The target is a nucleotidase from Desulfobacterales; the sequence shown may be only one domain of it.

Target: MIPLASVAFDIDGVVADTMRLFIHIARENYHMHFRYEDITHYDLTKCLGIEFKVMWDIIEKILTGDHDAPLRPIDGAPTVLQKLSQKSDCLLFVTARPDANALESWFAETLQLPESRYKIVATGDFEQKAAVLKEHHIRYFVEDRMETCRLLNEKGFVPIVFRQPWNRQSHTFIEVSTWDEINALINETEN

Starting binder, the first template: RERLRELEEMFEELKEIAKEIMEELFEEYEENGDDDDEGFDAFWKLMFKFVSFLRKLAEKLKNR

In silico complex, binder last:
């Protein structure tokens, strides 16, 4: 029971497998070995035992696209997004990243969506997503960061938690574990 | 040109200074025991602004 026109998507941890890229860079450039399931907190210094400068350096490389390893999509995202793009005038993606430059190229190459079928809004601020969602008449937001889900819910939006090791806190929100489950939620709104 | 090289060197120095300042602010954030989400979000908002500013400056230097 979710109209596609009322849904928007986060990017990192929902569409883009950013934390696997983090792990890869940490291993290759810093010789630090982490498992995906070791990332149990969004503040990586609280779960990985890494110094701030290391975390900063890796995040900066990711945000600027300055890395040899490829950013991979979350499993199932390209296929489902290609299908959803055929049902919408414009899919909306909202990210806290400071800009979308690296993501625009990545969307074209990895998701292969026509540029006319989506829009990326980079807020530079975790707290500014709500204003963007309101402006675009969004009600449902697929998000991996629990703190953002709680903030959006307080402002009257309906968060959909994309299951990740870093968001296992108890919650009452809708939760999905795969893009097939996202697709099912949207297509179940057809009467 | 030699002037462009000097600007690029200054830019790299600015990046290192920004990183040092942000590390000191992060350590103060952790030491004060502030574990509410507002403190974390405010810190990362500042980090995002620094990254965005430095990238835009690098683009302007490249386009000269």
């Amino acid at each position: 029971m979710i109209p596609l026109a009322s849904v928007a998507f986060d990017i990192d941890g929902v569409v883009a497998d950013t934390m696997r890229l983090f792990i890869h860079i940490a291993r290759e450039n810093y010789h630090m070995h982490f498992r995906y399931e070791d990332i149990t907190h969004y503040d990586l210094t609280k779960c990985l035992g890494i110094e701030f400068k290391v975390m900063w350096d890796i995040i900066e490389k990711i945000l600027t696209g300055d890395h040899d390893a490829p950013l991979r999509p979350i499993d199932g995202a390209p296929t489902v997004l290609q299908k959803l793009s055929q049902k919408s005038d414009c899919l909306l993606f909202v990210t806290a990243r400071p800009d979308a430059n690296a993501l625009e190229s990545w969307f074209a190459e990895t998701l292969q969506l026509p540029e006319s079928r989506y829009k990326i809004v980079a807020t530079g601020d975790f707290e500014q997503k709500a204003a963007v969602l309101k402006e675009h008449h969004i009600r449902y937001f697929v998000e991996d960061r629990m703190e953002t889900c709680r903030l959006l819910n307080e402002k009257g939006f309906v968060p959909i938690v994309f299951r990740q090791p870093w968001n296992r806190q108890s919650h009452t929100f809708i939760e999905v574990s795969t893009w097939d489950e996202i697709n099912a939620l949207i297509n179940e709104t057809e009467n | 040109r030699e002037r462009l090289r000097e600007l690029e060197e200054m830019f790299e120095e600015l990046k290192e200074i920004a990183k040092e300042i942000m590390e000191e602010l992060f350590e103060e954030y952790e030491e004060n025991g502030d574990d509410d989400d507002e403190g974390f979000d405010a810190f990362w908002k500042l980090m995002f602004k620094f990254v965005s500013f430095l990238r835009k400056l690098a683009e302007k230097l490249k386009n000269r």

The structures, and every effect on binding described here, came from a prediction model's scoring of the interface; nothing was measured in a laboratory.

### Candidate 1: E23H/K45R/R55M

This candidate carried swaps in both binder helices, E23H in the first and K45R and R55M in the second. Predicted binding was essentially unchanged, so the template stayed. Glu23 had paired with the target's Lys53 and packed on Phe52; His23 kept only Phe52. Arg45 held the salt bridge to Asp125 and added one to Glu127. Met55 gave up a salt bridge with Asp99 for packing on Thr64 and Asp99. These gains and losses may have roughly cancelled.

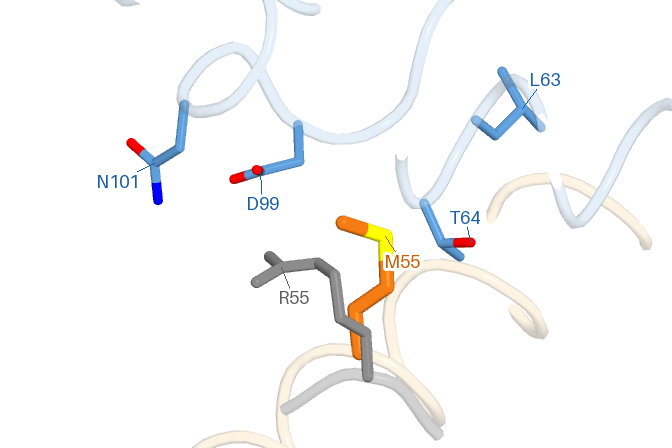
Close-up of R55M near the target's Leu63, Thr64, Asp99 and Asn101, with the old side chain gray, the new one orange and target residues blue. Only one of the repeated predictions is pictured each time, with dashes for its possible hydrogen bonds; a bond that most other predictions lack is treated as absent in the text.

### Candidate 2: D37Y/V51I

D37Y and V51I, both in helix 2, were made together. The candidate ranked higher and became the template. Asp37 had sat close to the target's Glu147, acid against acid; Tyr37 packed there without a charge. Ile51, one carbon larger than Val51, kept contact with Leu63 and also reached Trp56 and Glu60. Less repulsion and a fuller nonpolar contact probably both helped, though the two were not separated.

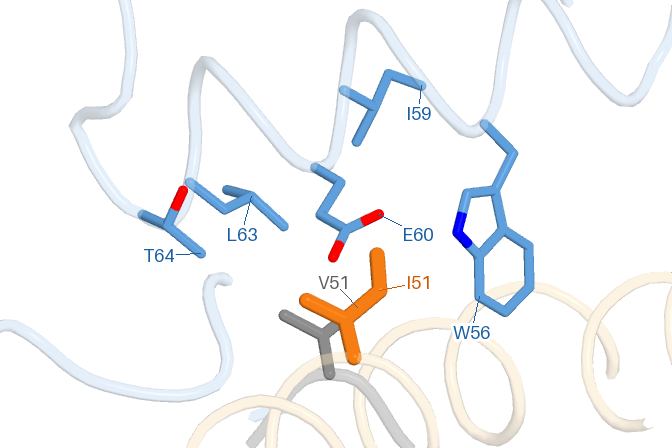
Close-up of V51I with the target's Trp56, Ile59, Glu60, Leu63 and Thr64.

### Candidate 3: K15R/D41M/F48I

Here K15R in helix 1 joined D41M and F48I in helix 2. Predicted binding was far weaker, and the template was kept. The model no longer placed the binder reliably, so the new contacts cannot be read. In the template, Lys15 made only slight contact with the target's Glu60, Asp41 paired with Arg145, and Phe48 filled a patch formed by Leu63, Ala96, Pro98 and Gly124. Ile48 is smaller and lacks the ring, which may have left that patch poorly filled.

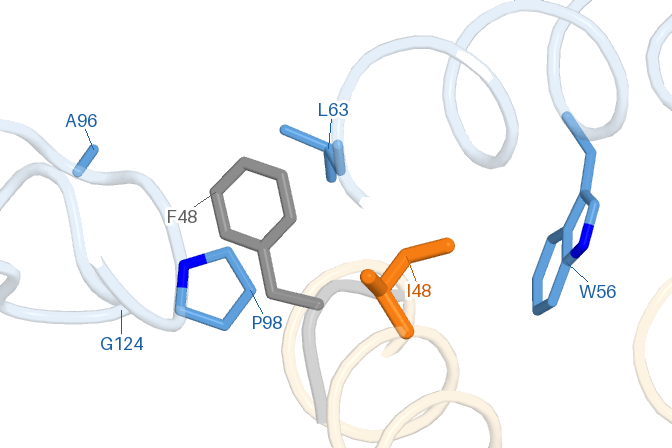
F48I laid onto the template's pose, with the target's Trp56, Leu63, Ala96, Pro98 and Gly124.

### Candidate 4: D34T/F48E/R55N

The swaps were D34T in the loop between the helices, and F48E and R55N in helix 2. This was expected to be a far weaker binder, and the template did not change. Again no dependable placement emerged. Asp34 had paired with the target's Lys46 and Arg55 with Asp99; Thr and Asn carry no charge to do so. F48E also put an acid where Phe48 had met a largely nonpolar patch, a likely contributor to the loss.

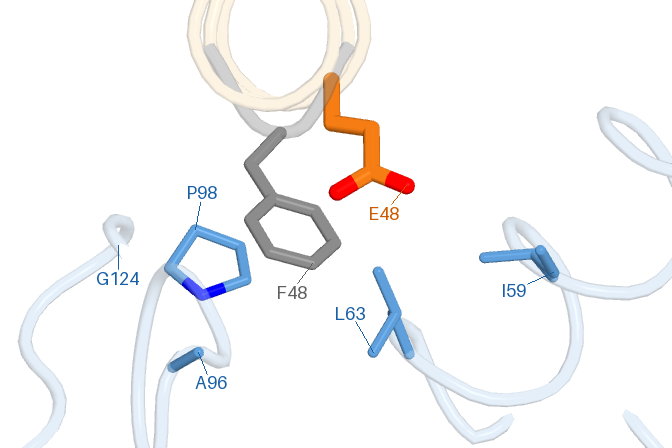
F48E laid onto the template's pose, with the target's Ile59, Leu63, Ala96, Pro98 and Gly124.

### Candidate 5: K15R/Y37E/F50V

K15R in helix 1 was combined with Y37E and F50V in helix 2. The candidate ranked higher than the template and replaced it. Arg15 formed salt bridges with the target's Asp57 and Glu60, where Lys15 had made little contact. Glu37 brought an acid back beside Glu147, but it also paired with Arg150, which may have paid for that repulsion. Val50 still packed on Trp56 despite its smaller size.

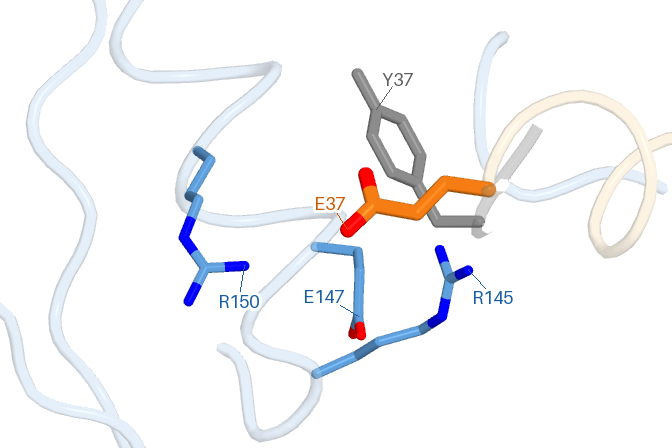
Close-up of Y37E with the target's Arg145, Glu147 and Arg150.

### Candidate 6: K19M/V50R

K19M in helix 1 and V50R in helix 2 both fell beside the target's Trp56. Predicted binding dropped sharply, leaving the template in place. Lys19 had packed on Trp56 while pairing with Asp57, and Val50 had packed on the same Trp. The binder's position became uncertain, so neither replacement's contacts are known. Met19 has no charge to offer Asp57, which may be part of the reason.

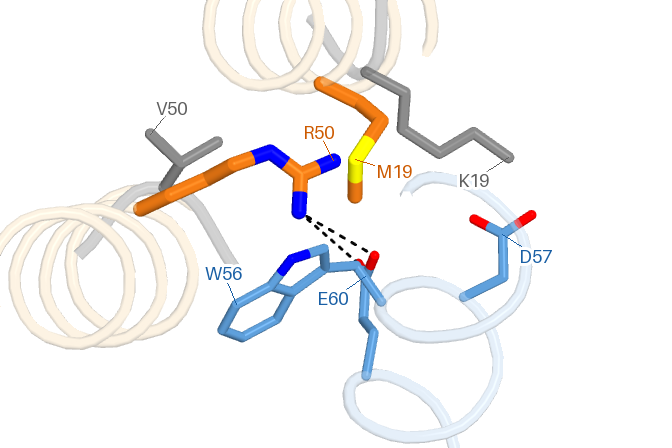
Close-up of K19M and V50R with the target's Trp56, Asp57 and Glu60.

### Candidate 7: E23K/D41E/R55V

E23K sat in helix 1, D41E and R55V in helix 2. The candidate ranked lower, so the template stood. Glu41 reproduced Asp41's contacts, including the salt bridge to the target's Arg145 and the nearby like charge of Glu127. Val55 kept Thr64 but lost the pairing with Asp99. Lys23 still packed on Phe52 and Lys53, but now set one positive charge beside another, which may have cost something.

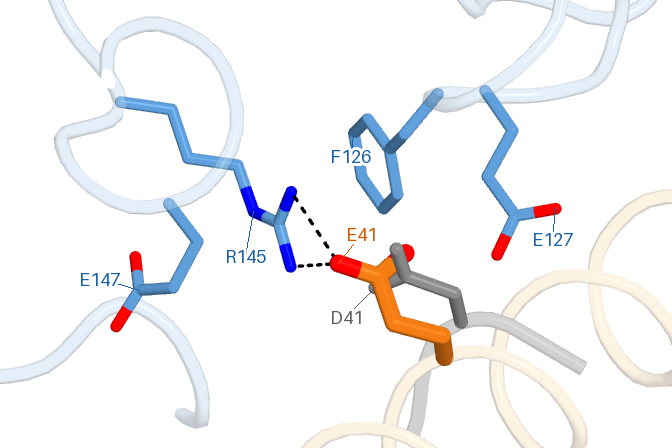
Close-up of D41E with the target's Phe126, Glu127, Arg145 and Glu147.

### Candidate 8: E37D/F43S/I51P

All three swaps, E37D, F43S and I51P, lay in helix 2. Predicted binding was far weaker, and the template carried on. Glu37 had paired with the target's Arg150, Phe43 had packed on Phe52, and Ile51 had covered Trp56, Glu60 and Leu63. The pose was lost, so blame cannot be assigned. Proline fits poorly inside a helix, however, and Ser43 is small and polar where an aromatic ring had been.

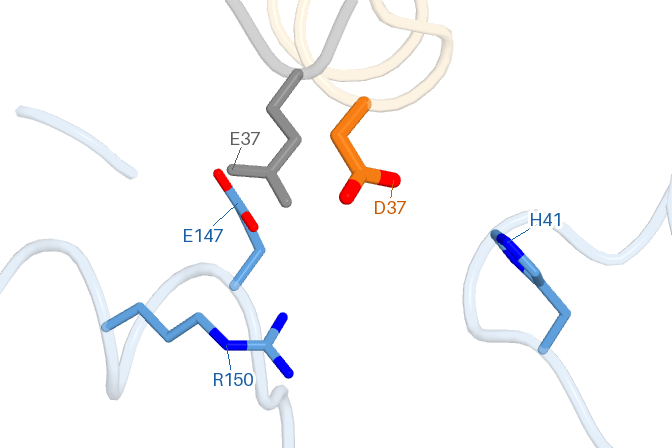
Close-up of E37D with the target's His41, Glu147 and Arg150.

### Candidate 9: R15Y/E23S

R15Y and E23S both changed helix 1. This candidate ranked far lower, and the template was retained. Tyr15 lost Arg15's salt bridges to the target's Asp57 and Glu60, but hydrogen-bonded to and packed on Trp56 and Glu60. Ser23 still touched Phe52 and Lys53. Losing a positive charge beside two acids probably hurt, yet the contacts do not explain so large a drop.

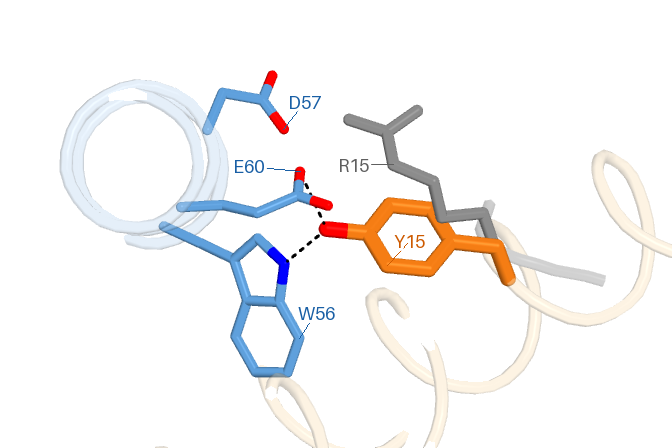
Close-up of R15Y with the target's Trp56, Asp57 and Glu60.

### Candidate 10: K19R/F40V/F43I

K19R changed helix 1, while F40V and F43I changed helix 2. It was expected to be a weaker binder, so the template remained. Arg19 kept the target's Trp56 but lost the salt bridge to Asp57. Phe40 had packed on Tyr42 and Asp43, whereas Val40 only grazed Arg145. Ile43 lost Phe43's contact with Phe52. The smaller side chains, without rings, probably covered too little of the surface.

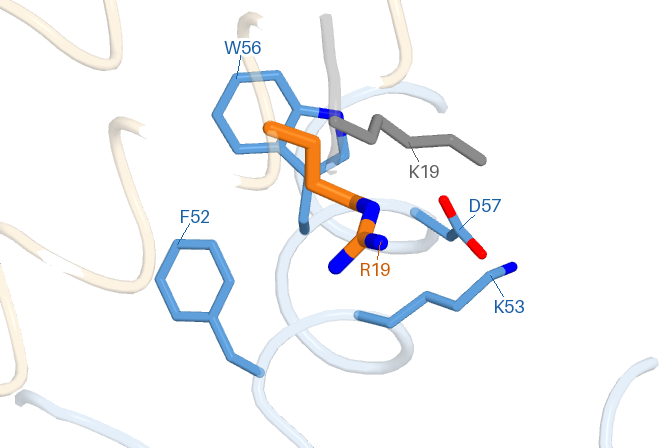
Close-up of K19R with the target's Phe52, Lys53, Trp56 and Asp57.

### Candidate 11: E20P/E30D/D34S

E20P and E30D fell in helix 1, D34S in the loop. Predicted binding was far weaker, and the template held. Glu20 had paired with the target's Lys53 and Asp34 with Lys46, while Glu30 sat near the like-charged Asp43. No trustworthy pose remained. Proline within helix 1 may have disturbed its shape, but the loss of Asp34's charge came at the same time.

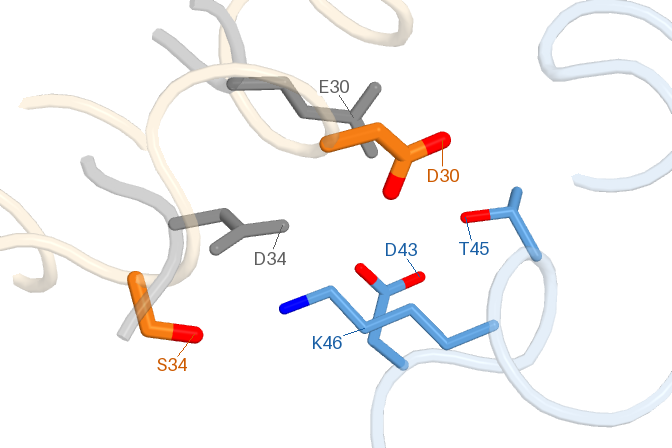
E30D and D34S laid onto the template's pose, with the target's Asp43, Thr45 and Lys46.

### Candidate 12: D41M/R55D

D41M and R55D were both in helix 2. The candidate ranked higher and became the new template. Met41 gave up the salt bridge to the target's Arg145 but packed on Phe126 and Glu127, and Glu37 now paired with Arg145 instead of Arg150. Asp55 kept Thr64 without Arg55's link to Asp99. An uncharged side chain probably suited the space beside Phe126 and Glu127 better than an acid. With K15R and D41M now both seen in improved designs, F48I became the chief suspect in candidate 3.

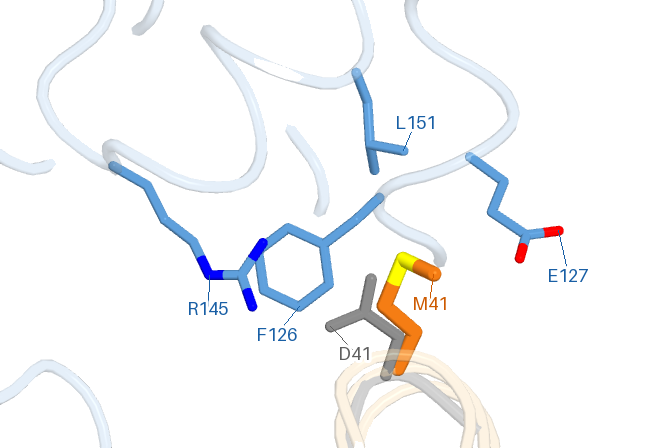
Close-up of D41M with the target's Phe126, Glu127, Arg145 and Leu151.

### Candidate 13: F26A/D34N

F26A was in helix 1 and D34N in the loop. Predicted binding fell far below the template's, which was kept. Phe26 had packed on the target's Asp43, Thr45 and Phe52, and Asp34 had paired with Lys46. The model found no settled position for this binder. Ala26 is probably too small to replace the ring, though Asn34 also removed a charge.

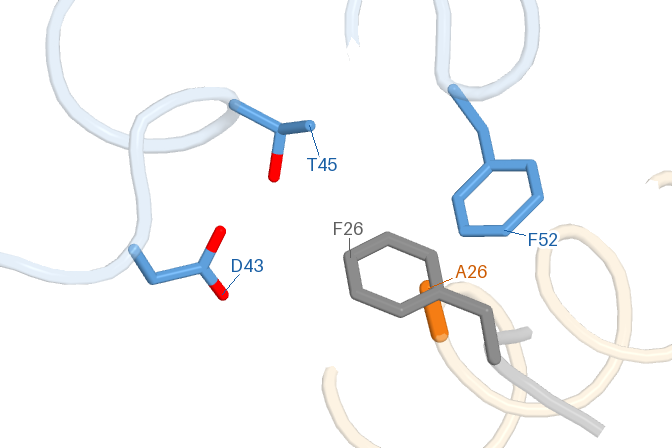
F26A laid onto the template's pose, with the target's Asp43, Thr45 and Phe52.

### Candidate 14: I17E/F26H/K45S

I17E and F26H changed helix 1, K45S helix 2. This was expected to be a stronger binder and became the template. His26 kept Phe26's packing on the target's Asp43, Thr45 and Phe52 and added a hydrogen bond to Asp43, a plausible source of the gain. Ser45 still touched Asp125 but lost Lys45's salt bridge. Residue 17 made no steady contact before or after.

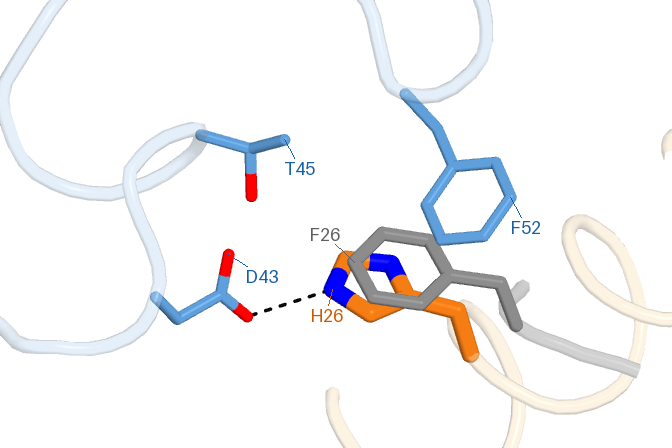
Close-up of F26H with the target's Asp43, Thr45 and Phe52.

### Candidate 15: R15A/E38N/F40L

R15A lay in helix 1, E38N and F40L in helix 2. The candidate ranked far lower, and the template was unchanged. Arg15 had paired with the target's Asp57 and Glu60, Glu38 had packed on Leu151, and Phe40 on His41, Asp43 and Glu147. The new pose was unreliable. Ala15 offers the two acids no charge, and Leu40 has no ring; either may have mattered.

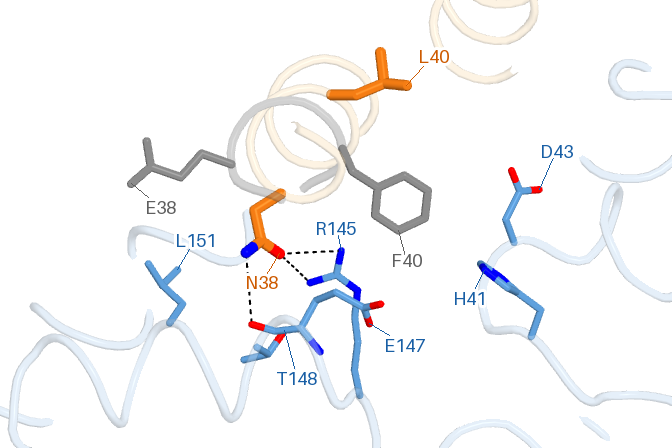
Close-up of E38N and F40L with the target's His41, Asp43, Arg145, Glu147, Thr148 and Leu151.

### Candidate 16: W44Q/K49N/L57I

W44Q, K49N and L57I all changed helix 2. The candidate ranked level with the template, which stayed as it was. Trp44 had packed on the target's Tyr42, Asp43 and Met55; Gln44 hydrogen-bonded to Arg145 instead. Asn49 lost the salt bridge to Asp125, but packed on Pro98 and hydrogen-bonded to the backbone of Gly124. Residue 57 touched nothing steadily in either form. New polar contacts may have offset the lost ones.

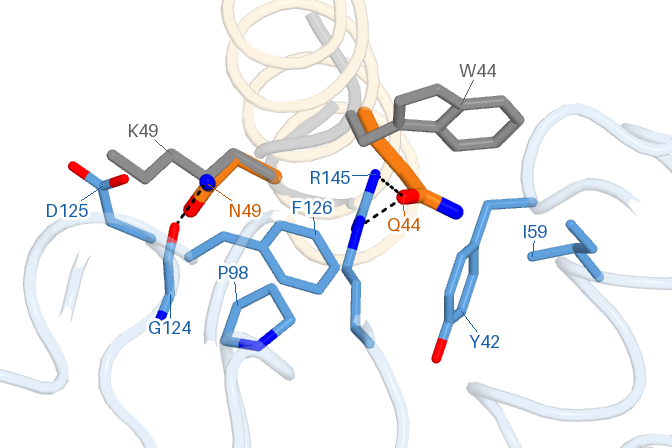
Close-up of W44Q and K49N with the target's Tyr42, Ile59, Pro98, Gly124, Asp125, Phe126 and Arg145.

### The best design

Candidate 14 finished as the best design, with far stronger predicted binding than the starting binder.

Final binder: RERLRELEEMFEELREEAKEIMEELHEEYEENGDDDEEGFMAFWSLMFKVISFLDKLAEKLKNR

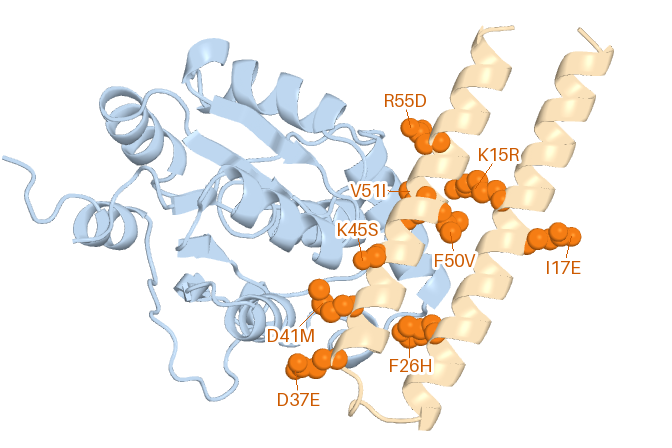
The whole final complex, with the target pale blue, the binder pale orange and the side chains that differ from the start shown as orange spheres.

### What this target wants from a binder

The predictions favor a nonpolar core that is well filled. Phe48 suits the patch around the target's Leu63 and Pro98; Ile and Glu there both appeared in collapses. Phe40 and Phe43 also look worth keeping, since every smaller replacement came with a loss. Position 26 favors a ring, with His adding a hydrogen bond to Asp43. Ile51 and Val50 serve Trp56, and Met41 suits Phe126.

Around that core, charges should match. Arg15 and Lys19 face the acids Asp57 and Glu60, and no replacement for either improved a design. Glu37 can pair with Arg150 or Arg145. Asp34 pairs with Lys46, and all three of its uncharged replacements appeared in collapses, though always with other swaps.

Positions 44, 45, 49 and 55 look more tolerant, as each accepted at least one quite different side chain without a predicted loss. Position 23 remains unclear.

The predictions advise against shrinking the core aromatics, placing charge in the Phe48 patch, or putting proline within either helix. These cautions are provisional, because every candidate combined several swaps.